# Minibinder substitutions against phage antitermination protein Q

The target was phage antitermination protein Q from Moraxella caviae.

Target sequence: MHEELIEWGKWARNNPDKLSYKSQWYEMIMRGNVPSKGGSYQITDEHALRIDCAVARLVRYSALLGRVFCLRYLLRLSERDIARDDFVSGAFNKHRRANRADVREALHKAEGFIASCLTQSA

Starting binder sequence: SIYSEEEKFDFEMMLATVLYRLRRQPGMTEEELNEYRERIISLFNEGKLEEAKKEMSKIMDEIIANQ

Folding the sequences together gives this model.
């Protein structure tokens, strides 16, 4: 699953007009040049669109999980950087800052949600 | 809340993008980064979402122009 989502991220950065949800922040990312250039990805448009649809559902299901997922796979932030994000840092426990373990757990949940969506679309 | 969930998500992701790119700029200090963060979040909290978006877009344009 992780490799497939990395490939989806590459596809998404190269095909902004094909995303099922469109927002100003995504266009901002595309203006901002990504260090890992796209154009060499191992995912078909069809499969990438299925993942994209699942990501849109994830964002609607849980803004937190959707945010963590997009920070990881579209912005390519490390788990540590995601934990320090202004809107993630306090989201897991009001008495402490988020840590890498919290982010890893959230990513696992987000990936499980995406996987579930893909298996439901036979 | 004066914002929809979609507006909040868009703002939060835009802020993450801008701060990520600013942090990687040569000579950027944590103090300068915090000044950008505080100014943008203040606009958002004051109900000035469009002004916050314009500020973030301007910053991104300046970053790209300096590459």
């Amino acid at each position: 699953m992780h490799e497939e989502l990395i490939e989806w991220g590459k596809w998404a950065r190269n095909n902004p007009d094909k995303l099922s949800y469109k927002s100003q922040w995504y266009e901002m990312i595309m203006r901002g040049n990504v260090p890992s250039k796209g154009g060499s990805y191992q995912i078909t448009d069809e499969h990438a669109l299925r993942i994209d649809c699942a990501v849109a559902r994830l964002v609607r299901y849980s803004a937190l999980l959707g945010r963590v997922f997009c920070l990881r796979y579209l912005l390519r932030l490390s788990e540590r950087d995601i934990a320090r994000d202004d809107f993630v840092s306090g989201a897991f426990n009001k008495h402490r800052r988020a840590n890498r373990a919290d982010v890893r757990e959230a990513l696992h949940k987000a990936e499980g949600f995406i996987a579930s969506c893909l298996t439901q679309s036979a | 809340s004066i914002y929809s969930e979609e507006e909040k998500f868009d703002f939060e992701m835009m802020l993450a993008t801008v701060l990520y790119r600013l942090r990687r700029q040569p000579g950027m200090t944590e103090e300068e980064l915090n000044e950008y963060r505080e100014r943008i979040i203040s606009l958002f909290n004051e109900g000035k979402l469009e002004e916050a978006k314009k500020e973030m877009s301007k910053i991104m344009d300046e970053i790209i122009a300096n590459q």

All structures and binding outcomes here were computed, and none was measured.

## Binder helices around target Trp25, Met28 and Arg67

Step 1. Incorporating methionine 14 to leucine and arginine 37 to glutamate into the binder was predicted to reduce affinity. In helix 1, Met14 had rested against target Gln24, Trp25 and Met28, while Arg37 in helix 2 had formed a salt bridge with target Asp86. The variant could not be placed reliably. Glutamate may have repelled Asp86, or branched leucine may have fitted poorly. The starting design remained the parent.

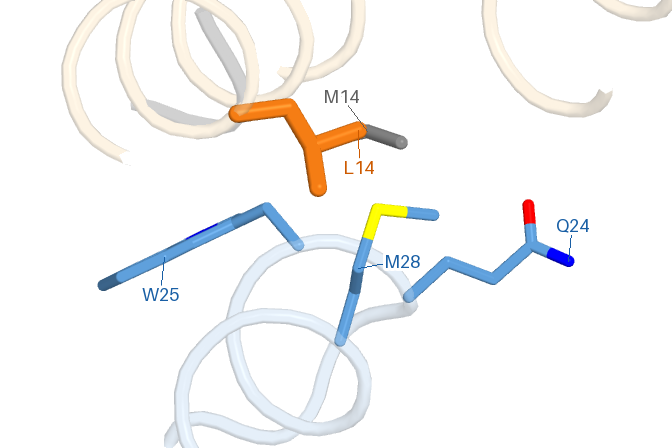
Methionine 14 to leucine, with the old side chain gray, the new one orange, and target Gln24, Trp25 and Met28 blue. Each close-up shows one of several predicted models, with close polar atoms joined by dashes; some don't hold up in repeat predictions, and the text doesn't count them.

Step 2. With serine 57 to tryptophan, the modelled interaction was essentially unaffected. This helix 3 position traded a hydrogen bond to target Arg31 for one to Gln24, and the ring lay against target Glu27, Met28 and Arg31. Binder Lys53 lost its own bond to Gln24, possibly offsetting the added packing. The parent kept serine.

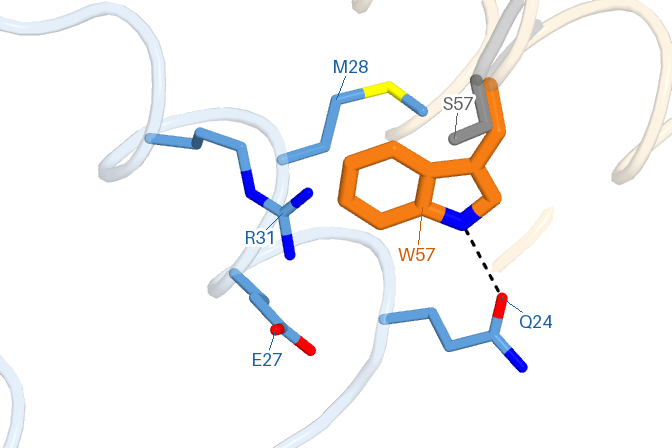
Serine 57 to tryptophan beside target Gln24, Glu27, Met28 and Arg31.

Step 3. The variant combining glutamate 12 to tryptophan and methionine 13 to leucine was expected to bind far more weakly than the parent. Binder Glu12 had paired with target Arg67 and touched Phe87, while Met13 had nestled among target Trp25, Arg67, Cys70 and Leu71. No dependable complex emerged, perhaps because of tryptophan's bulk or the loss of methionine's flexible reach. Both substitutions were dropped.

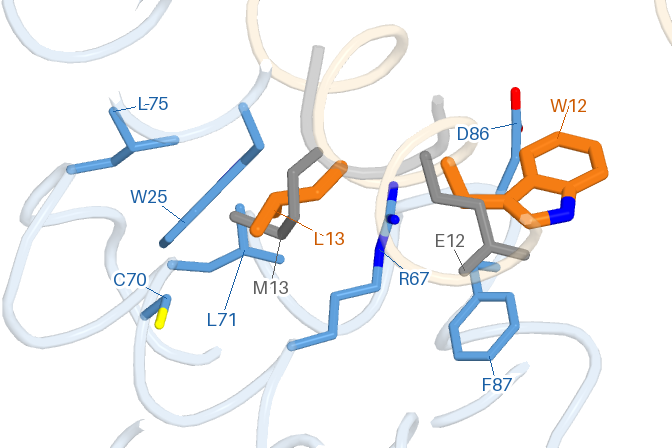
Glutamate 12 to tryptophan and methionine 13 to leucine near target Trp25, Arg67, Cys70, Leu71 and Phe87.

Step 4. Arginine 21 to serine, predicted outcome: binder likely on par with the parent. The helix 1 arginine had only grazed target Asn33, and serine similarly grazed Gly32. The salt bridge from binder Glu12 to target Arg67 disappeared, suggesting that it was dispensable. Serine was not adopted.

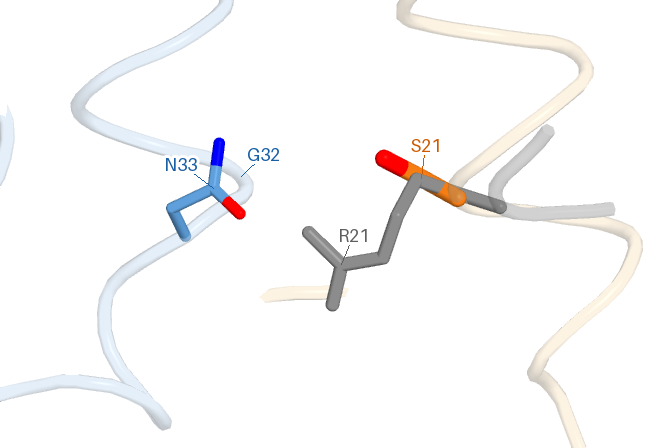
Arginine 21 to serine beside target Gly32 and Asn33.

Step 5. There was reason to expect that glutamate 12 to asparagine with aspartate 61 to histidine made binding weaker. The binder's Glu12 and Asp61 had formed salt bridges with target Arg67 and Arg31, respectively. Removing both negative charges plausibly suited these arginines poorly, although the variant's position was too uncertain to confirm this. The parent stood.

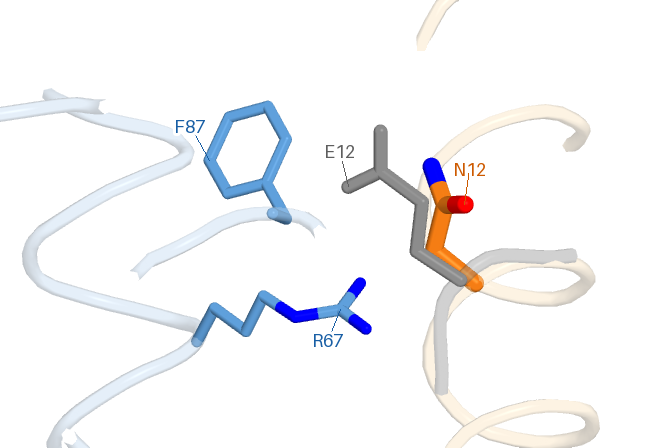
Glutamate 12 to asparagine with target Arg67 and Phe87.

Step 6. Introducing threonine 17 to tyrosine and arginine 21 to histidine lowered predicted affinity. Midway along helix 1, Thr17 had fitted against target Met28 and Ile29, while Arg21 had skimmed target Asn33. No trustworthy arrangement was found, and the pair was discarded. A large ring may have crowded the space that threonine occupied.

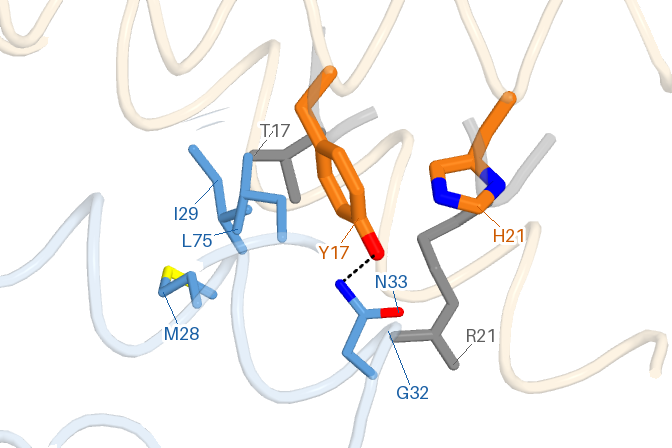
Threonine 17 to tyrosine and arginine 21 to histidine near target Met28, Ile29, Gly32, Asn33 and Leu75.

## Helix 1 along target Ala63, Leu77 and Asp86

Step 7. With phenylalanine 9 to glutamine and isoleucine 41 to leucine, the modelled interaction benefited greatly, and this variant became the parent. Binder Phe9 had pressed against target Trp25, Val59, Ala63, Gly66 and Arg67, whereas glutamine only brushed Ala63 and Phe87. Position 41, in helix 2, made no lasting target contact in either form.

Binder Met13 left target Leu71, gaining contact with Ala63 and Phe87 and a backbone hydrogen bond to Arg67. Binder Asp10 lost contact with target Trp25, and Glu12 its salt bridge to Arg67. Removing the ring may have let helix 1 settle more favorably, but an internal effect of Leu41 could not be excluded.

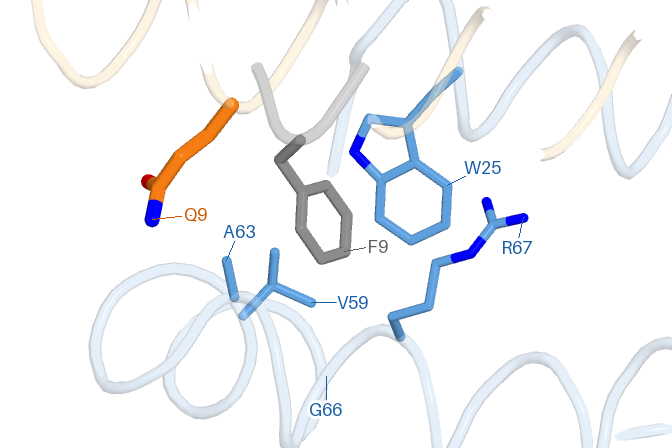
Phenylalanine 9 to glutamine with target Trp25, Val59, Ala63, Gly66 and Arg67.

Step 8. A binder carrying arginine 23 to tyrosine and aspartate 61 to tyrosine was expected to hold the target much more weakly. In the parent, Arg23 had formed a salt bridge with target Asp86, and Asp61 with target Arg31. Neutral tyrosines could replace neither charge, a possible reason why no convincing complex formed. Neither was kept.

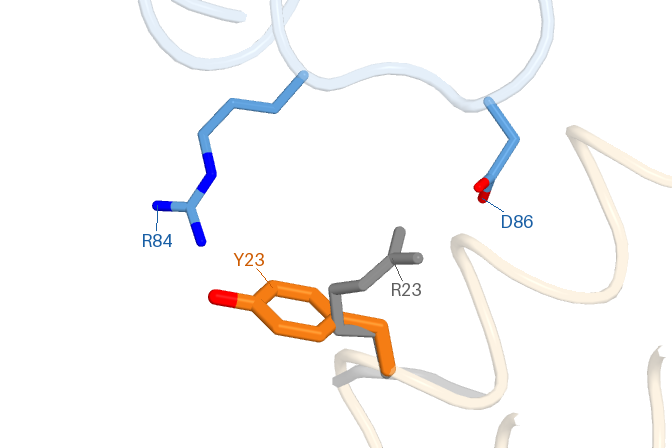
Arginine 23 to tyrosine, overlaid on the parent's pose, near target Arg84 and Asp86.

Step 9. Alanine 16 to lysine with serine 57 to histidine, predicted outcome: binder likely far looser than the parent. Binder Ala16 had sat against target Asp86 and Phe87, and Ser57 had hydrogen-bonded to target Arg31. The variant lacked a reliable placement and was set aside. Lysine may have been too long for alanine's niche, although histidine's share was unresolved.

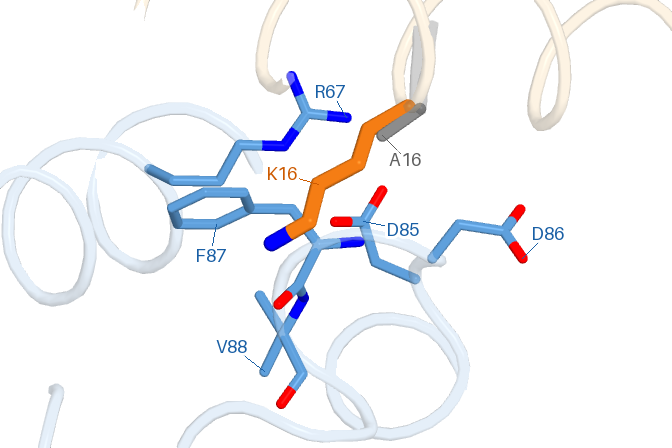
Alanine 16 to lysine, overlaid on the parent's pose, near target Arg67, Asp85, Asp86, Phe87 and Val88.

Step 10. The calculations gave reason to expect that alanine 16 to glycine with tyrosine 20 to alanine strengthened binding, and both were carried forward. Position 16 gave up packing against target Asp86 and Phe87, only skimming Arg67 and Asp85. Position 20 kept target Leu77 but released Leu75, whose backbone gained a hydrogen bond from binder Arg24.

Binder Leu19 lost contact with target Asp86, and binder Arg23 exchanged its Asp86 salt bridge for contact with the like-charged target Arg84. These contacts did not readily explain the gain, though smaller side chains may have eased the helix's approach.

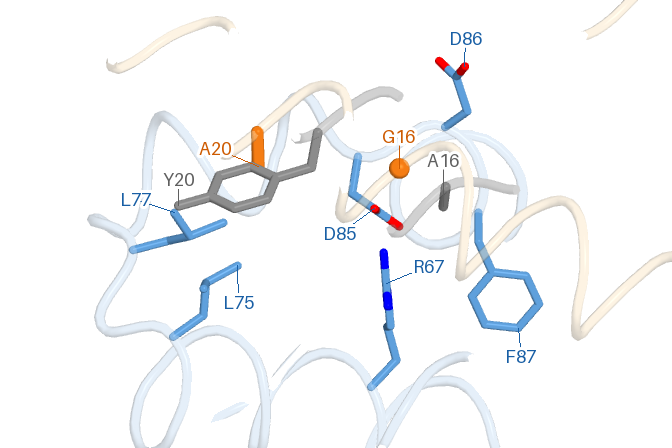
Alanine 16 to glycine and tyrosine 20 to alanine with target Arg67, Leu75, Leu77, Asp85, Asp86 and Phe87.

## Helix 3 beside target Gln24 and Arg31

Step 11. Incorporating serine 57 to tryptophan into this parent boosted predicted affinity, and the substitution was kept. As in step 2, serine's bond to target Arg31 gave way to a Gln24 hydrogen bond and packing along Glu27, Met28 and Arg31, while binder Lys53 released Gln24.

This time, binder Leu15 also reached target Asp86, and binder Arg21 bonded to the target Met28 backbone. Binder Val18 and Arg24 lost their links to target Met28 and Arg76, respectively. The ring's value apparently depended on the intervening substitutions.

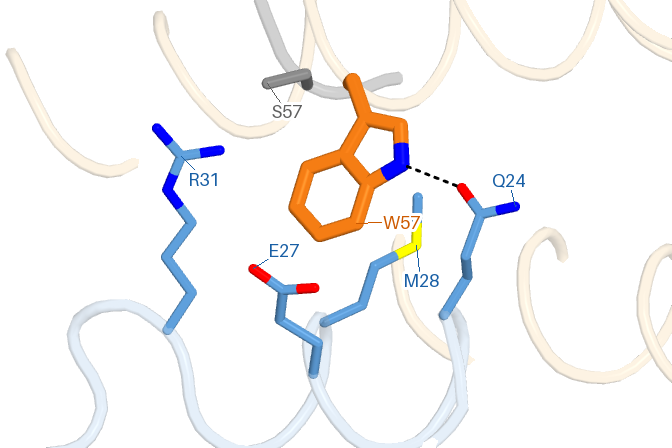
Serine 57 to tryptophan among target Gln24, Glu27, Met28 and Arg31.

Step 12. With tryptophan 57 to glutamate, the computed interaction suffered. Glutamate formed a salt bridge with target Arg31, but the ring's packing and hydrogen bond vanished, and the surrounding changes from step 11 reversed. Broad coverage seemed worth more here than another charge pair, and tryptophan stayed.

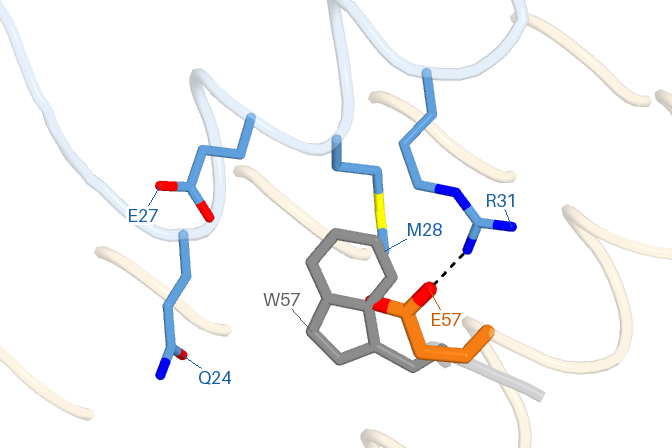
Tryptophan 57 to glutamate with target Gln24, Glu27, Met28 and Arg31.

## Helix 1 facing target Arg84 and Phe87

Step 13. The variant with arginine 23 to tyrosine and arginine 24 to lysine was expected to bind far less tightly than the parent. Binder Arg23 had lain against target Arg84, and Arg24 had bonded to the target Leu75 backbone. No credible binding mode was found, and the pair was dropped. As in step 8, Tyr23 was suspect, but lysine might also have failed to reproduce arginine's hydrogen bonding.

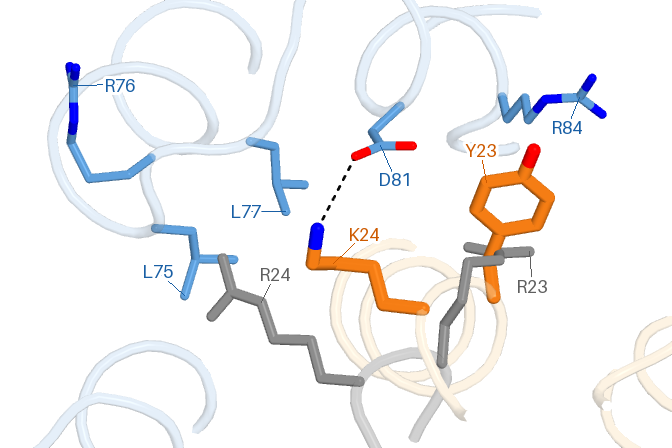
Arginine 23 to tyrosine and arginine 24 to lysine near target Leu75, Arg76, Leu77, Asp81 and Arg84.

Step 14. Methionine 13 to phenylalanine with isoleucine 64 to valine, predicted outcome: binder likely looser than the parent. Phe13 retained methionine's contacts, and Val64 in helix 3 kept target Arg31 while adding Gly32. Binder Val18 and Met60 gained target Met28 and Arg31, respectively, but binder Gln9 and Leu15 lost target Phe87 and Asp86. The rigid ring may have nudged helix 1, though the contacts gave no clear cause. Neither substitution was retained.

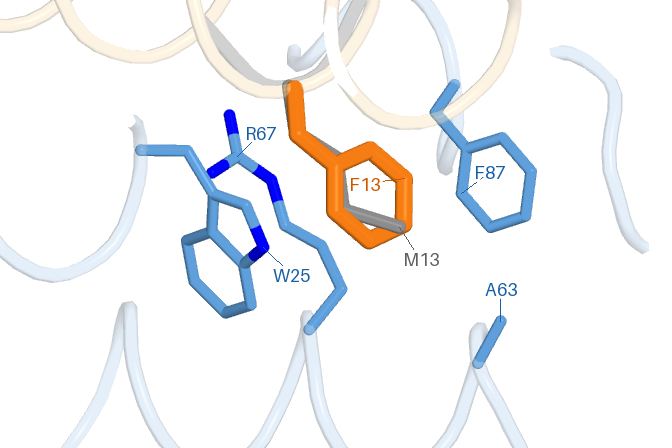
Methionine 13 to phenylalanine among target Trp25, Ala63, Arg67 and Phe87.

Step 15. There was reason to expect that glutamine 9 to glutamate made binding neither stronger nor weaker. Both similarly sized side chains leaned on target Phe87, suggesting that charge mattered little there. Binder Arg21 gained a bond to the target Ile29 backbone, while Met13 lost target Ala63. Glutamine remained.

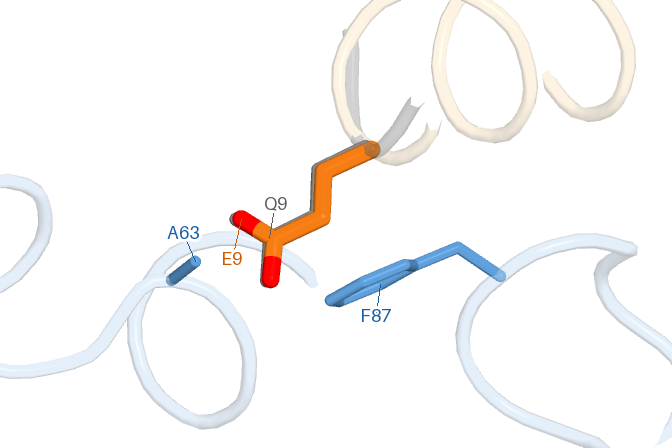
Glutamine 9 to glutamate beside target Ala63 and Phe87.

Step 16. Incorporating glutamate 12 to serine and arginine 23 to lysine left predicted affinity about the same. Serine preserved contact with target Phe87, and lysine exchanged the like-charged target Arg84 for a salt bridge with Asp81. Binder Arg21 gained a bond to the target Ile29 backbone, but binder Glu30 lost its Arg84 salt bridge. These changes may have cancelled, and the parent was unchanged.

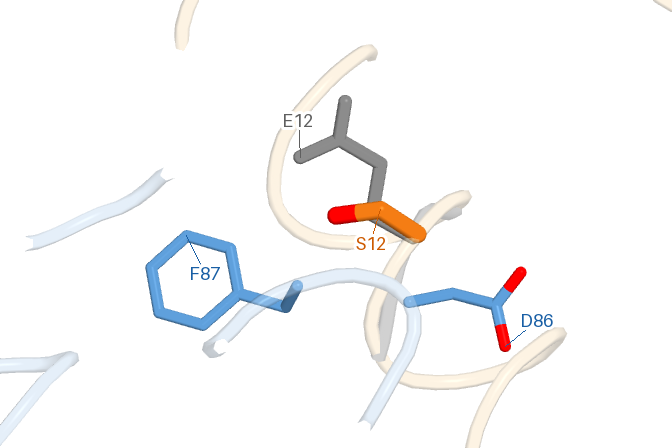
Glutamate 12 to serine beside target Asp86 and Phe87.

Step 17. With glutamine 9 to tyrosine and glutamate 12 to aspartate, the modelled interaction suffered. Position 9 shifted from target Phe87 to Ala63, and the shorter Asp12 scarcely reached Phe87. Binder Met13, Leu15 and Ala20 lost target Ala63, Asp86 and Leu77, respectively. New contacts from binder Gly16, Val18 and Arg21 apparently did not compensate. A ring at position 9 may have unsettled the helix, though it was not tested alone. Both substitutions were discarded.

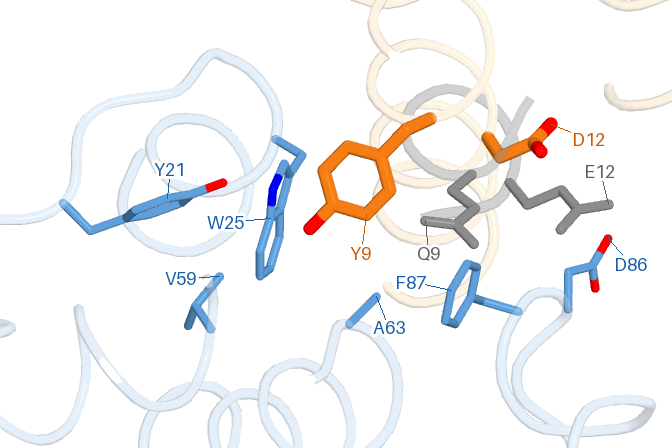
Glutamine 9 to tyrosine and glutamate 12 to aspartate near target Trp25, Val59, Ala63, Asp86 and Phe87.

## The whole interface

The best design came from step 11 and was predicted to bind far better than the start. It carried Gln9, Gly16, Ala20, Leu41 and Trp57.

Final binder sequence: SIYSEEEKQDFEMMLGTVLARLRRQPGMTEEELNEYRERILSLFNEGKLEEAKKEMWKIMDEIIANQ

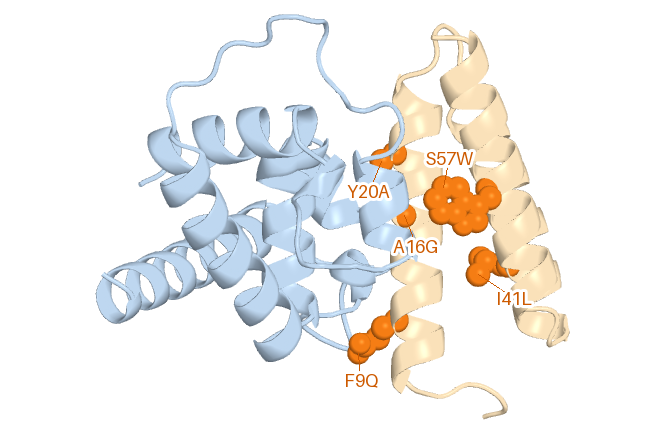
The final complex, with the target pale blue, the binder pale orange and side chains differing from the start as orange spheres.

On binder helix 1, the predictions favored flexible methionines at 13 and 14 around target Trp25, and compact Thr17 against target Met28 and Ile29. They also favored glutamine or glutamate at 9, with Leu41 in helix 2, and small residues at 16 and 20. On helix 3, they favored Trp57 across target Gln24, Glu27, Met28 and Arg31, the only gain isolated to one substitution, and one seen only after the other changes.

Around this core, the favored binder paired Glu30, Arg37 and Asp61 with target Arg84, Asp86 and Arg31, respectively. It offered Arg21 and Arg24 to the target backbone and tolerated arginine or lysine at 23. The predictions disfavored glutamate in place of Trp57 and, on paired evidence only, aromatic rings at binder positions 9, 12, 13, 17 and 23, lysine at 16, charge reversal at 37 and loss of the acid at 61.